Interviewer: The binder covers a patch of strands, a short helix and nearby loops on a carboxypeptidase-like regulatory domain-containing protein from Chitinophaga.

The target sequence is: MKSFLILWLLLAGCPALAQDNNRSLYIINGKVADSADMAGLNIKKMDVLQGARAAGIMHAGGKRIVLVTLADDQFDVQGLVINEKGQPLRRVKIRPDGRQKGVKTNRKGRFRMAALKAGTTLTVSRNGYRRETRNIFKRPDGVITVTLQKD

The starting minibinder, 93 residues long, is: GVEKLVKKLIKVLKKYGDSNEAQEEIEKLIKNSGYSEEDQAEAYVRLLVEAIKEKVIGYNLLYLIYKHKDKYEKYPVYQKYSAEADKLVEKLN

Predicted structure:
Amino acid sequence: MKSFLILWLLLAGCPALAQDNNRSLYIINGKVADSADMAGLNIKKMDVLQGARAAGIMHAGGKRIVLVTLADDQFDVQGLVINEKGQPLRRVKIRPDGRQKGVKTNRKGRFRMAALKAGTTLTVSRNGYRRETRNIFKRPDGVITVTLQKD
Amino acid sequence: GVEKLVKKLIKVLKKYGDSNEAQEEIEKLIKNSGYSEEDQAEAYVRLLVEAIKEKVIGYNLLYLIYKHKDKYEKYPVYQKYSAEADKLVEKLN
């Protein structure tokens, strides 16, 4: 059964979400996000948790919990990993969460991943550098550029 | 029965934490269980109840439960344990 509240939020361009940015905790496919992450998503459904359940289960401190389920989608992504000087980094591990296979950057600092599921978090790591993460909630506009900072 | 499956699912949560890996394994175990849709509904909602009790509830599990809610909420057994979850939450407040 689809809630009338969920349909209202989607049709109205989510004005309640915009008004409640400081009072809402966004969870997109199980991952903590902020209101900026909501732009352009292909949303299958949205559930709002309020009151005692939000406060008691997740210790949300009076905030609404907005649970976003993305539509099932897969897309190819391309990336580039660079250091702080803009130089490409090879042998950087790109590890998706879940059961999807990871890859490593080539000598030009580039990587490709086929059929990446919407909602995947990529962990970007190499020895000697601070680990970075990227939440991939929608098809990227182009090459994903990740800058790794030295430890 | 379903209780044994739920105990197995709690072990998955403890092994992998509140993670995408746990979510995928839980979905796989329930889907491949051979149980009816009604028993699968029971497994999901009893998992919620037990995860609250065991203090292993997190945002990923919450998302997983609500992802499937529309399919399963029609079953009386789902409604029963959803109400139990609400009572547990009220006691925590």

What is that surface like?

Designer: It has a hydrophobic stretch, including target I27, L49, I57, M58 and L67, bordered by polar residues such as N29, K45 and R53. The binder faces it mainly with helices 4 and 5, while helix 2 reaches the target loop at D97 to R99. All structures and outcomes here come from computer prediction, with nothing measured in the laboratory.

Interviewer: What does the replacement S82H do in binder helix 5?

Designer: It is computed to be neutral, so the starting design stays. Serine hydrogen-bonds to target R53, while histidine makes no lasting contact. Those bonds seem dispensable, perhaps because binder Y66 and D86 also hold that arginine.

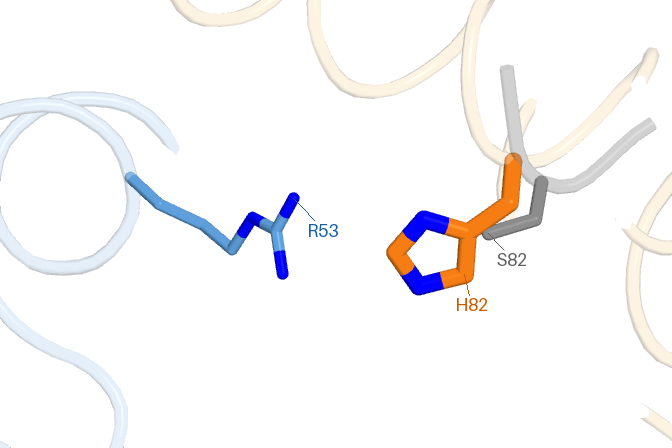
S82H beside target R53, with the old side chain in gray, the new one in orange and target residues in blue. Dashes in these pictures mark polar contacts in a single prediction; some don't hold up in repeat predictions, and the text doesn't count them.

Interviewer: And N20K+I57W?

Designer: That design is computed to be strongly unfavorable and is dropped. Binder N20, in helix 2, rests on target D97 and G98, and the binder's loop residue I57 meets the target's own I57. Afterward there is no reliable docking. Tryptophan may be too bulky, but the lysine could also be responsible.

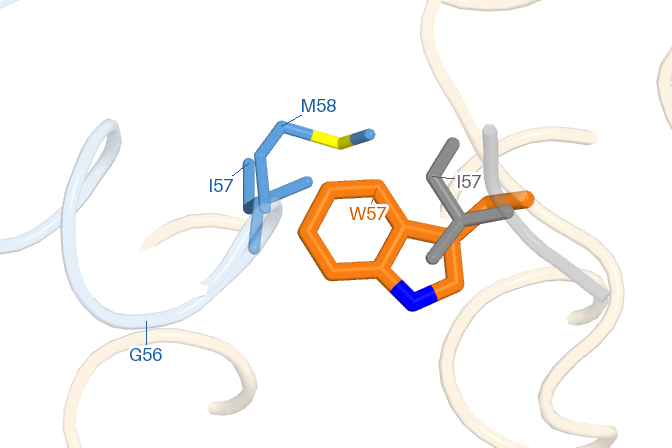
I57W overlaid on the earlier design's pose, near target G56, I57 and M58.

Interviewer: How does K28R+L62P fare?

Designer: It is computed to be very unfavorable, leaving the best design so far unchanged. Binder K28, in helix 2, has no stable contact, whereas L62 in helix 4 lies against target L49 and M58. The new complex cannot be placed with confidence. Proline is the likelier cause, since it disrupts a helix's backbone hydrogen bonds.

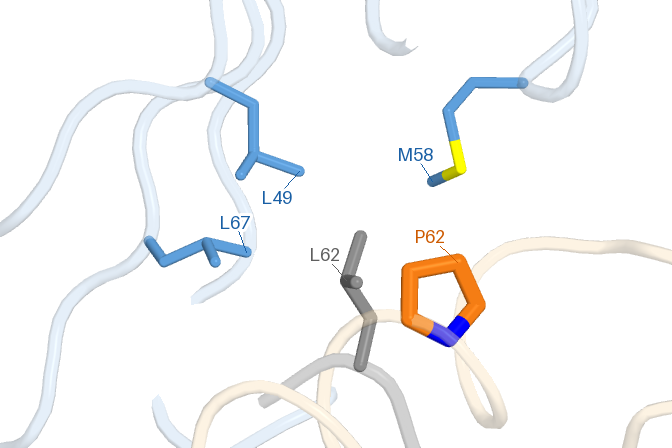
L62P with target L49, M58 and L67.

Interviewer: What about E24D+K67R?

Designer: Although both keep their charge, the pair is computed to be highly unfavorable and is discarded. Binder E24 hydrogen-bonds to the backbone of target R99, and K67 in helix 4 only grazes target K45 and T69. Aspartate might fall short, or arginine might crowd the interface, but the resulting pose is too uncertain to tell.

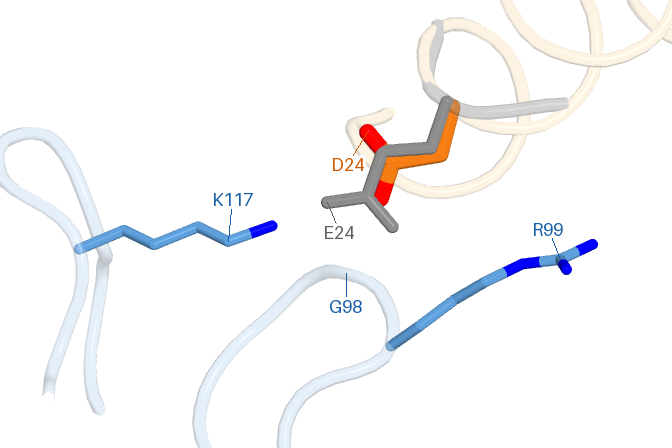
E24D superimposed on the earlier design's pose, with target G98, R99 and K117.

Interviewer: What happens with N20Q?

Designer: This replacement is computed to be favorable and gives the new best design so far. Glutamine keeps the amide and still lies on target D97 and G98. Elsewhere, binder N60 gains packing and a backbone hydrogen bond with target G30. The gain may reflect a small shift in seating, or glutamine's greater preference for helices.

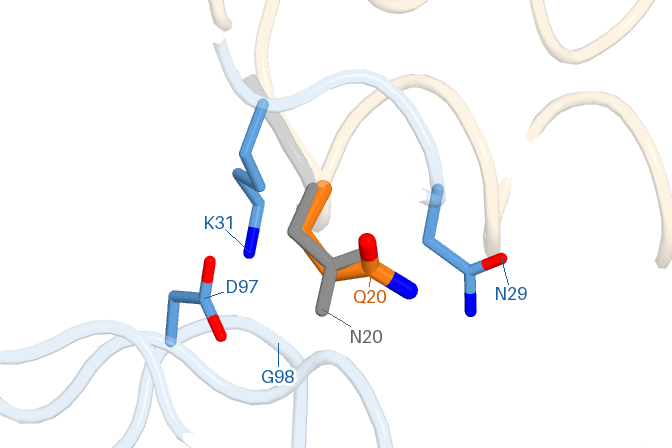
N20Q among target N29, K31, D97 and G98.

Interviewer: With Q20 in place, what does L48Y+Y59A do?

Designer: Together they are computed to be favorable, and both carry forward. In helix 3, tyrosine reaches target I57, where leucine had no persistent contact. In helix 4, alanine retains target I27 but gives up the old tyrosine's contacts with L25, V32 and M58. Binder L92 also settles on target G56, while N60 loses its hydrogen bond. The new packing may outweigh the losses, though neither replacement can be credited alone.

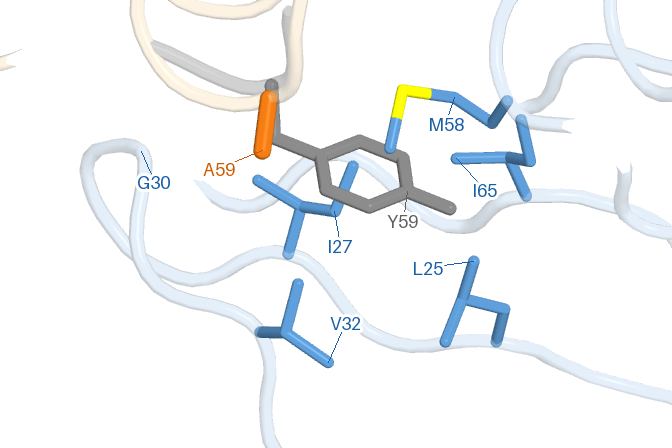
Y59A with target L25, I27, G30, V32, M58 and I65.

Interviewer: How about L62I+Y63D, both in helix 4?

Designer: The design is computed to be sharply unfavorable and is set aside, with no dependable pose. Binder L62 now nestles among target L49, I57, M58 and L67. Y63 hydrogen-bonds to target N29 and lies across N29, G30 and T69. Isoleucine branches closer to the backbone, and aspartate swaps a broad ring for a small charge, so either could spoil the fit.

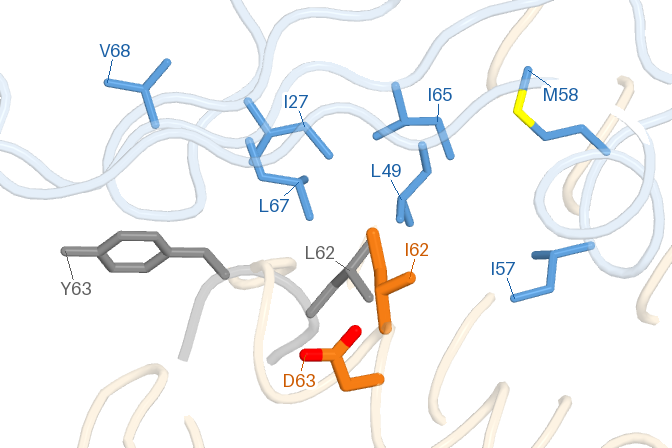
L62I+Y63D near target I27, L49, I57, M58 and L67.

Interviewer: And I57V+Y63I?

Designer: This too is computed to be strongly unfavorable, and it is not kept. The docking becomes uncertain. Valine shortens the binder's reach toward target I57, while isoleucine at 63 can supply neither a flat ring nor a side-chain hydrogen bond to target N29. Hydrophobic character alone seems insufficient for this pair of positions.

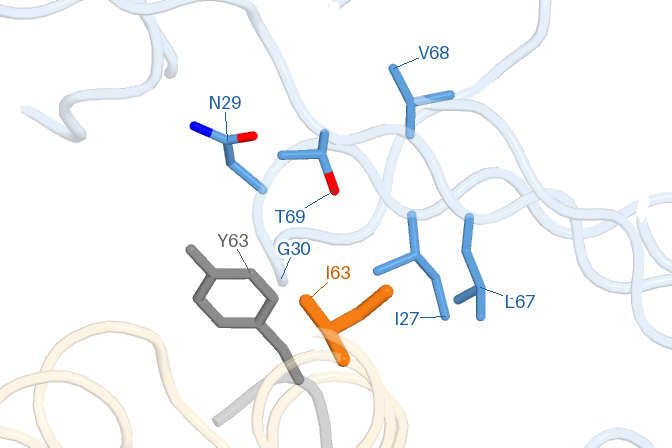
Y63I with target I27, N29, G30 and T69.

Interviewer: What comes of A59Y+Y63E?

Designer: A large unfavorable effect is computed, so both are dropped. Binder A59 touches target I27 and Y63 covers N29 and G30, but the variant has no trustworthy pose. Since earlier designs accommodate tyrosine at 59, suspicion falls on glutamate, which puts a charge where the ring lay.

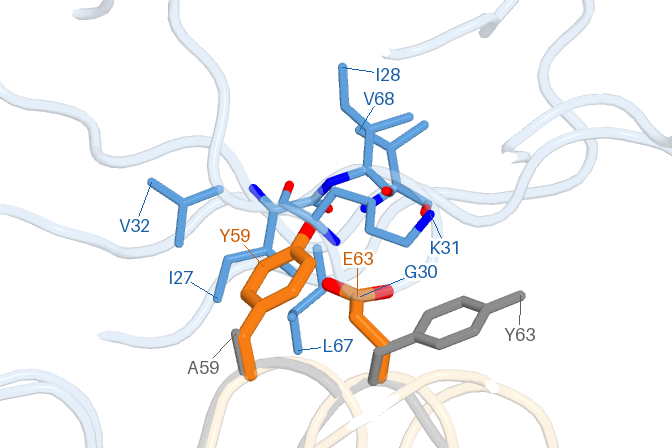
A59Y+Y63E laid over the earlier design's pose, near target I27, G30, V32 and L67.

Interviewer: What does A59G do by itself?

Designer: It is computed to be very unfavorable, and alanine stays. The methyl group rests on target I27, whereas glycine merely brushes I27, G30 and M58. Glycine also makes helices less stable, so it probably costs both packing and firmness.

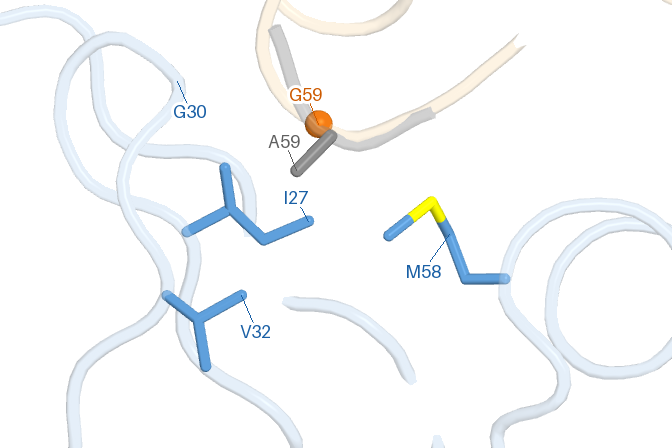
A59G facing target I27, G30, V32 and M58.

Interviewer: How does E21N+Y63Q turn out?

Designer: It is computed to be highly unfavorable and goes no further. Binder E21, in helix 2, touches target G98 and hydrogen-bonds to its backbone, and Y63 bonds to target N29. Both new amides can form hydrogen bonds, yet no convincing pose emerges. Glutamine may lack the surface tyrosine provides, though the shorter residue at 21 could contribute.

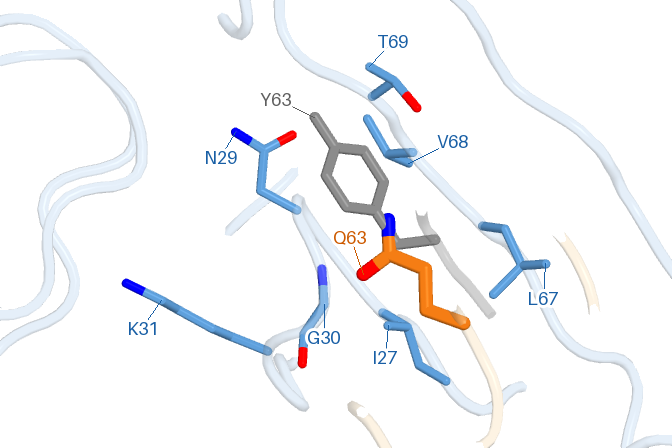
Y63Q near target N29, G30, K31 and T69.

Interviewer: And L62F+L92Y?

Designer: These are computed to be strongly unfavorable, and both leucines remain. Phenylalanine touches the same target residues as L62, but tyrosine at 92, in helix 5, loses target G56. Binder Y66 and N93 lose backbone hydrogen bonds with target K45 and A52 respectively, although Y63 gains a bond to T69. The larger rings may nudge the binder out of place.

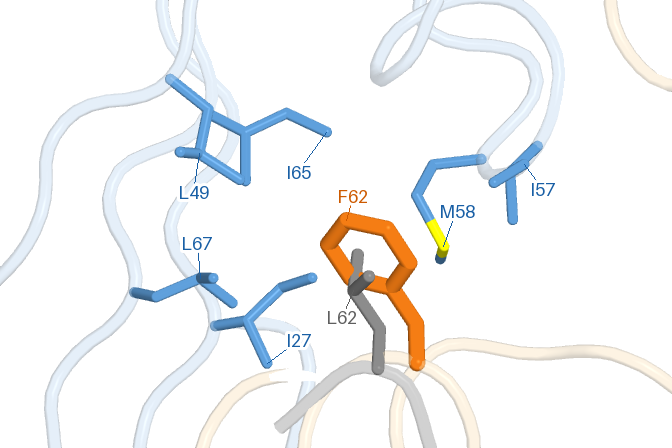
L62F among target L49, I57, M58 and L67.

Interviewer: What is the effect of E24L?

Designer: It is computed to be about neutral, so glutamate stays. Leucine packs against target R99 in place of hydrogen-bonding to its backbone. Binder Q20 trades packing on target G98 for a backbone hydrogen bond, and E21 loses hold of G98. This edge seems able to rearrange at little cost.

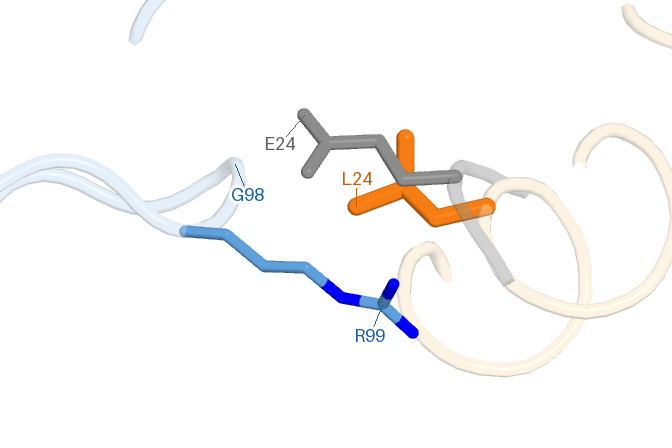
E24L beside target G98 and R99.

Interviewer: What about K28Q+Y66T?

Designer: That pair is computed to be unfavorable and is left behind. Glutamine removes a positive charge near target R99, which might be expected to help. Threonine at 66, in helix 4, keeps the backbone hydrogen bond with target K45 and the packing on D47 and L67. It loses L49 and the hydrogen bond to R53, however, suggesting that tyrosine's reach matters.

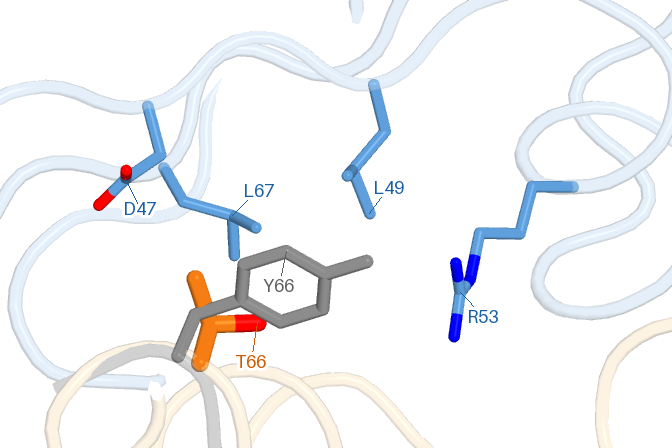
Y66T with target D47, L49, R53 and L67.

Interviewer: How does N60Y+S82E do?

Designer: It is computed to be favorable and becomes the best design so far. Binder N60 only skims target N29 and G30, whereas tyrosine lies against G30 and K31. S82 has by now no regular contact, and glutamate forms a salt bridge with target R53. Either gain could explain the result. Meanwhile binder K69 comes near the like-charged R53, and Q20 and E21 lose their contacts with target G98.

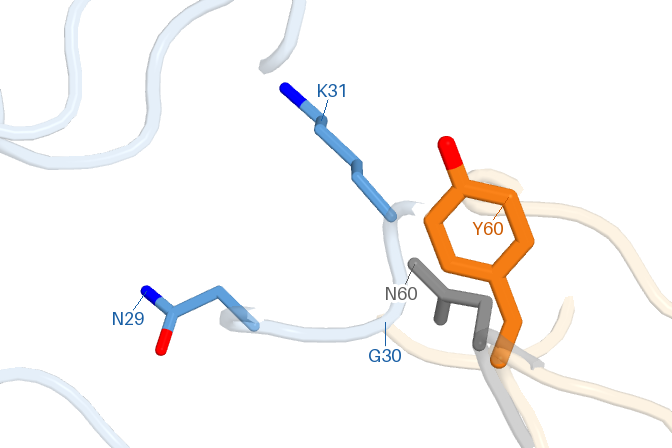
N60Y next to target N29, G30 and K31.

Interviewer: From there, what does Y66K+D70S do?

Designer: The change is computed to be severely unfavorable and is not adopted. No reliable pose remains. Binder Y66 spans target D47, L49 and L67, and D70 in helix 4 forms a salt bridge with target K45, despite lying near the acidic D47. Serine cannot make that bridge, and lysine adds positive charge near target K45 and R53, so both may hurt.

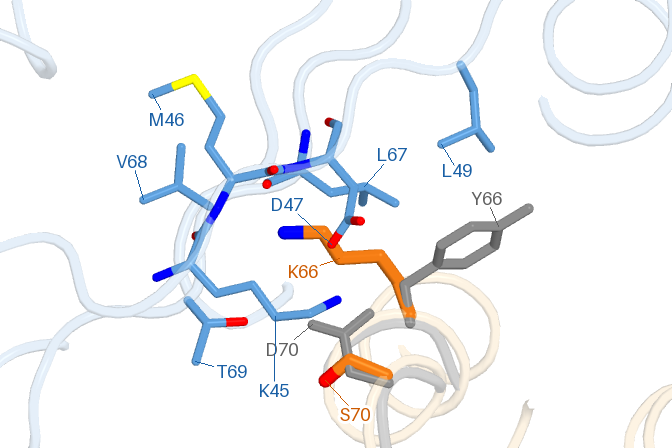
Y66K+D70S placed on the earlier design's pose, near target K45, D47, L49 and L67.

Interviewer: And Y63L+K67N?

Designer: The outcome is computed to be very unfavorable, so neither carries forward, and the binder's placement is uncertain. K67 has only a glancing contact with target K45 and T69. Leucine at 63 removes the ring and the hydroxyl that suit target N29 and G30, making it the more plausible cause.

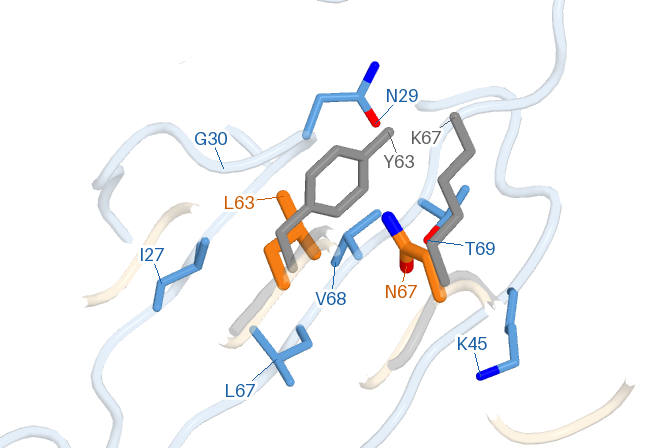
Y63L+K67N overlaid on the earlier design's pose, with target N29, G30, K45 and T69.

Interviewer: What does I57P+A59Y give?

Designer: It is computed to be unfavorable, and the best design so far stands. Proline still touches target I57, and tyrosine adds target L25, V32 and M58 to alanine's contact with I27, while binder L92 loses target G56. The contacts do not readily explain the decline, and more contact evidently need not mean a better design.

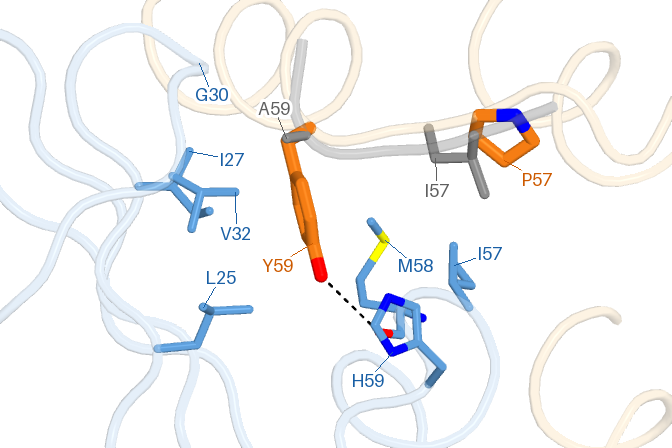
I57P+A59Y with target L25, I27, V32, I57 and M58.

Interviewer: Which design is best overall?

Designer: The one carrying N20Q+L48Y+Y59A+N60Y+S82E. It is computed to be far more favorable than the start, with a confidently predicted interface.

Its sequence is: GVEKLVKKLIKVLKKYGDSQEAQEEIEKLIKNSGYSEEDQAEAYVRLYVEAIKEKVIGAYLLYLIYKHKDKYEKYPVYQKYEAEADKLVEKLN

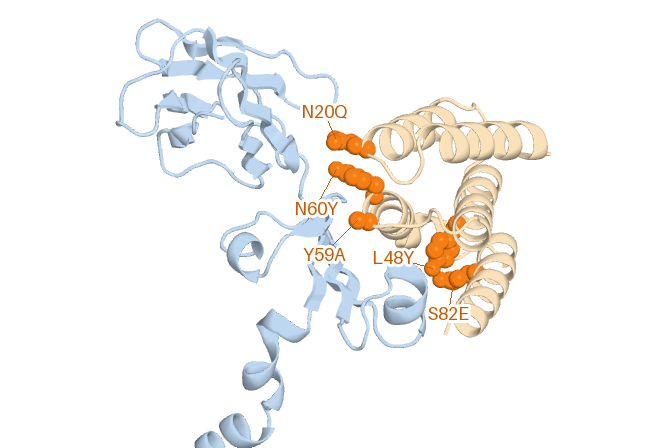
The final complex, with the target in pale blue, the binder in pale orange and side chains that differ from the start as orange spheres.

Interviewer: What does this target want from a binder?

Designer: The predictions favor an intact helix 4, with leucine at 62 in the hydrophobic patch, tyrosine at 63 over target N29 and G30, and tyrosine at 66 reaching L49 and R53. Every design replacing one of these fares worse, though always with a second replacement present.

Around that core, they favor alanine at 59 against target I27, tyrosine at 60 on G30 and K31, and binder Y48, I57 and V89 around target I57, with L92 on G56. Acidic side chains suit the basic rim, with binder D70 facing target K45, and E82 and D86 facing R53. On helix 2, glutamine is preferred to asparagine at 20, while 24 tolerates leucine.

The predictions argue against glycine at 59 and, less directly, against proline or a changed shape at 62, loss of the rings at 63 and 66, and replacing the binder's I57.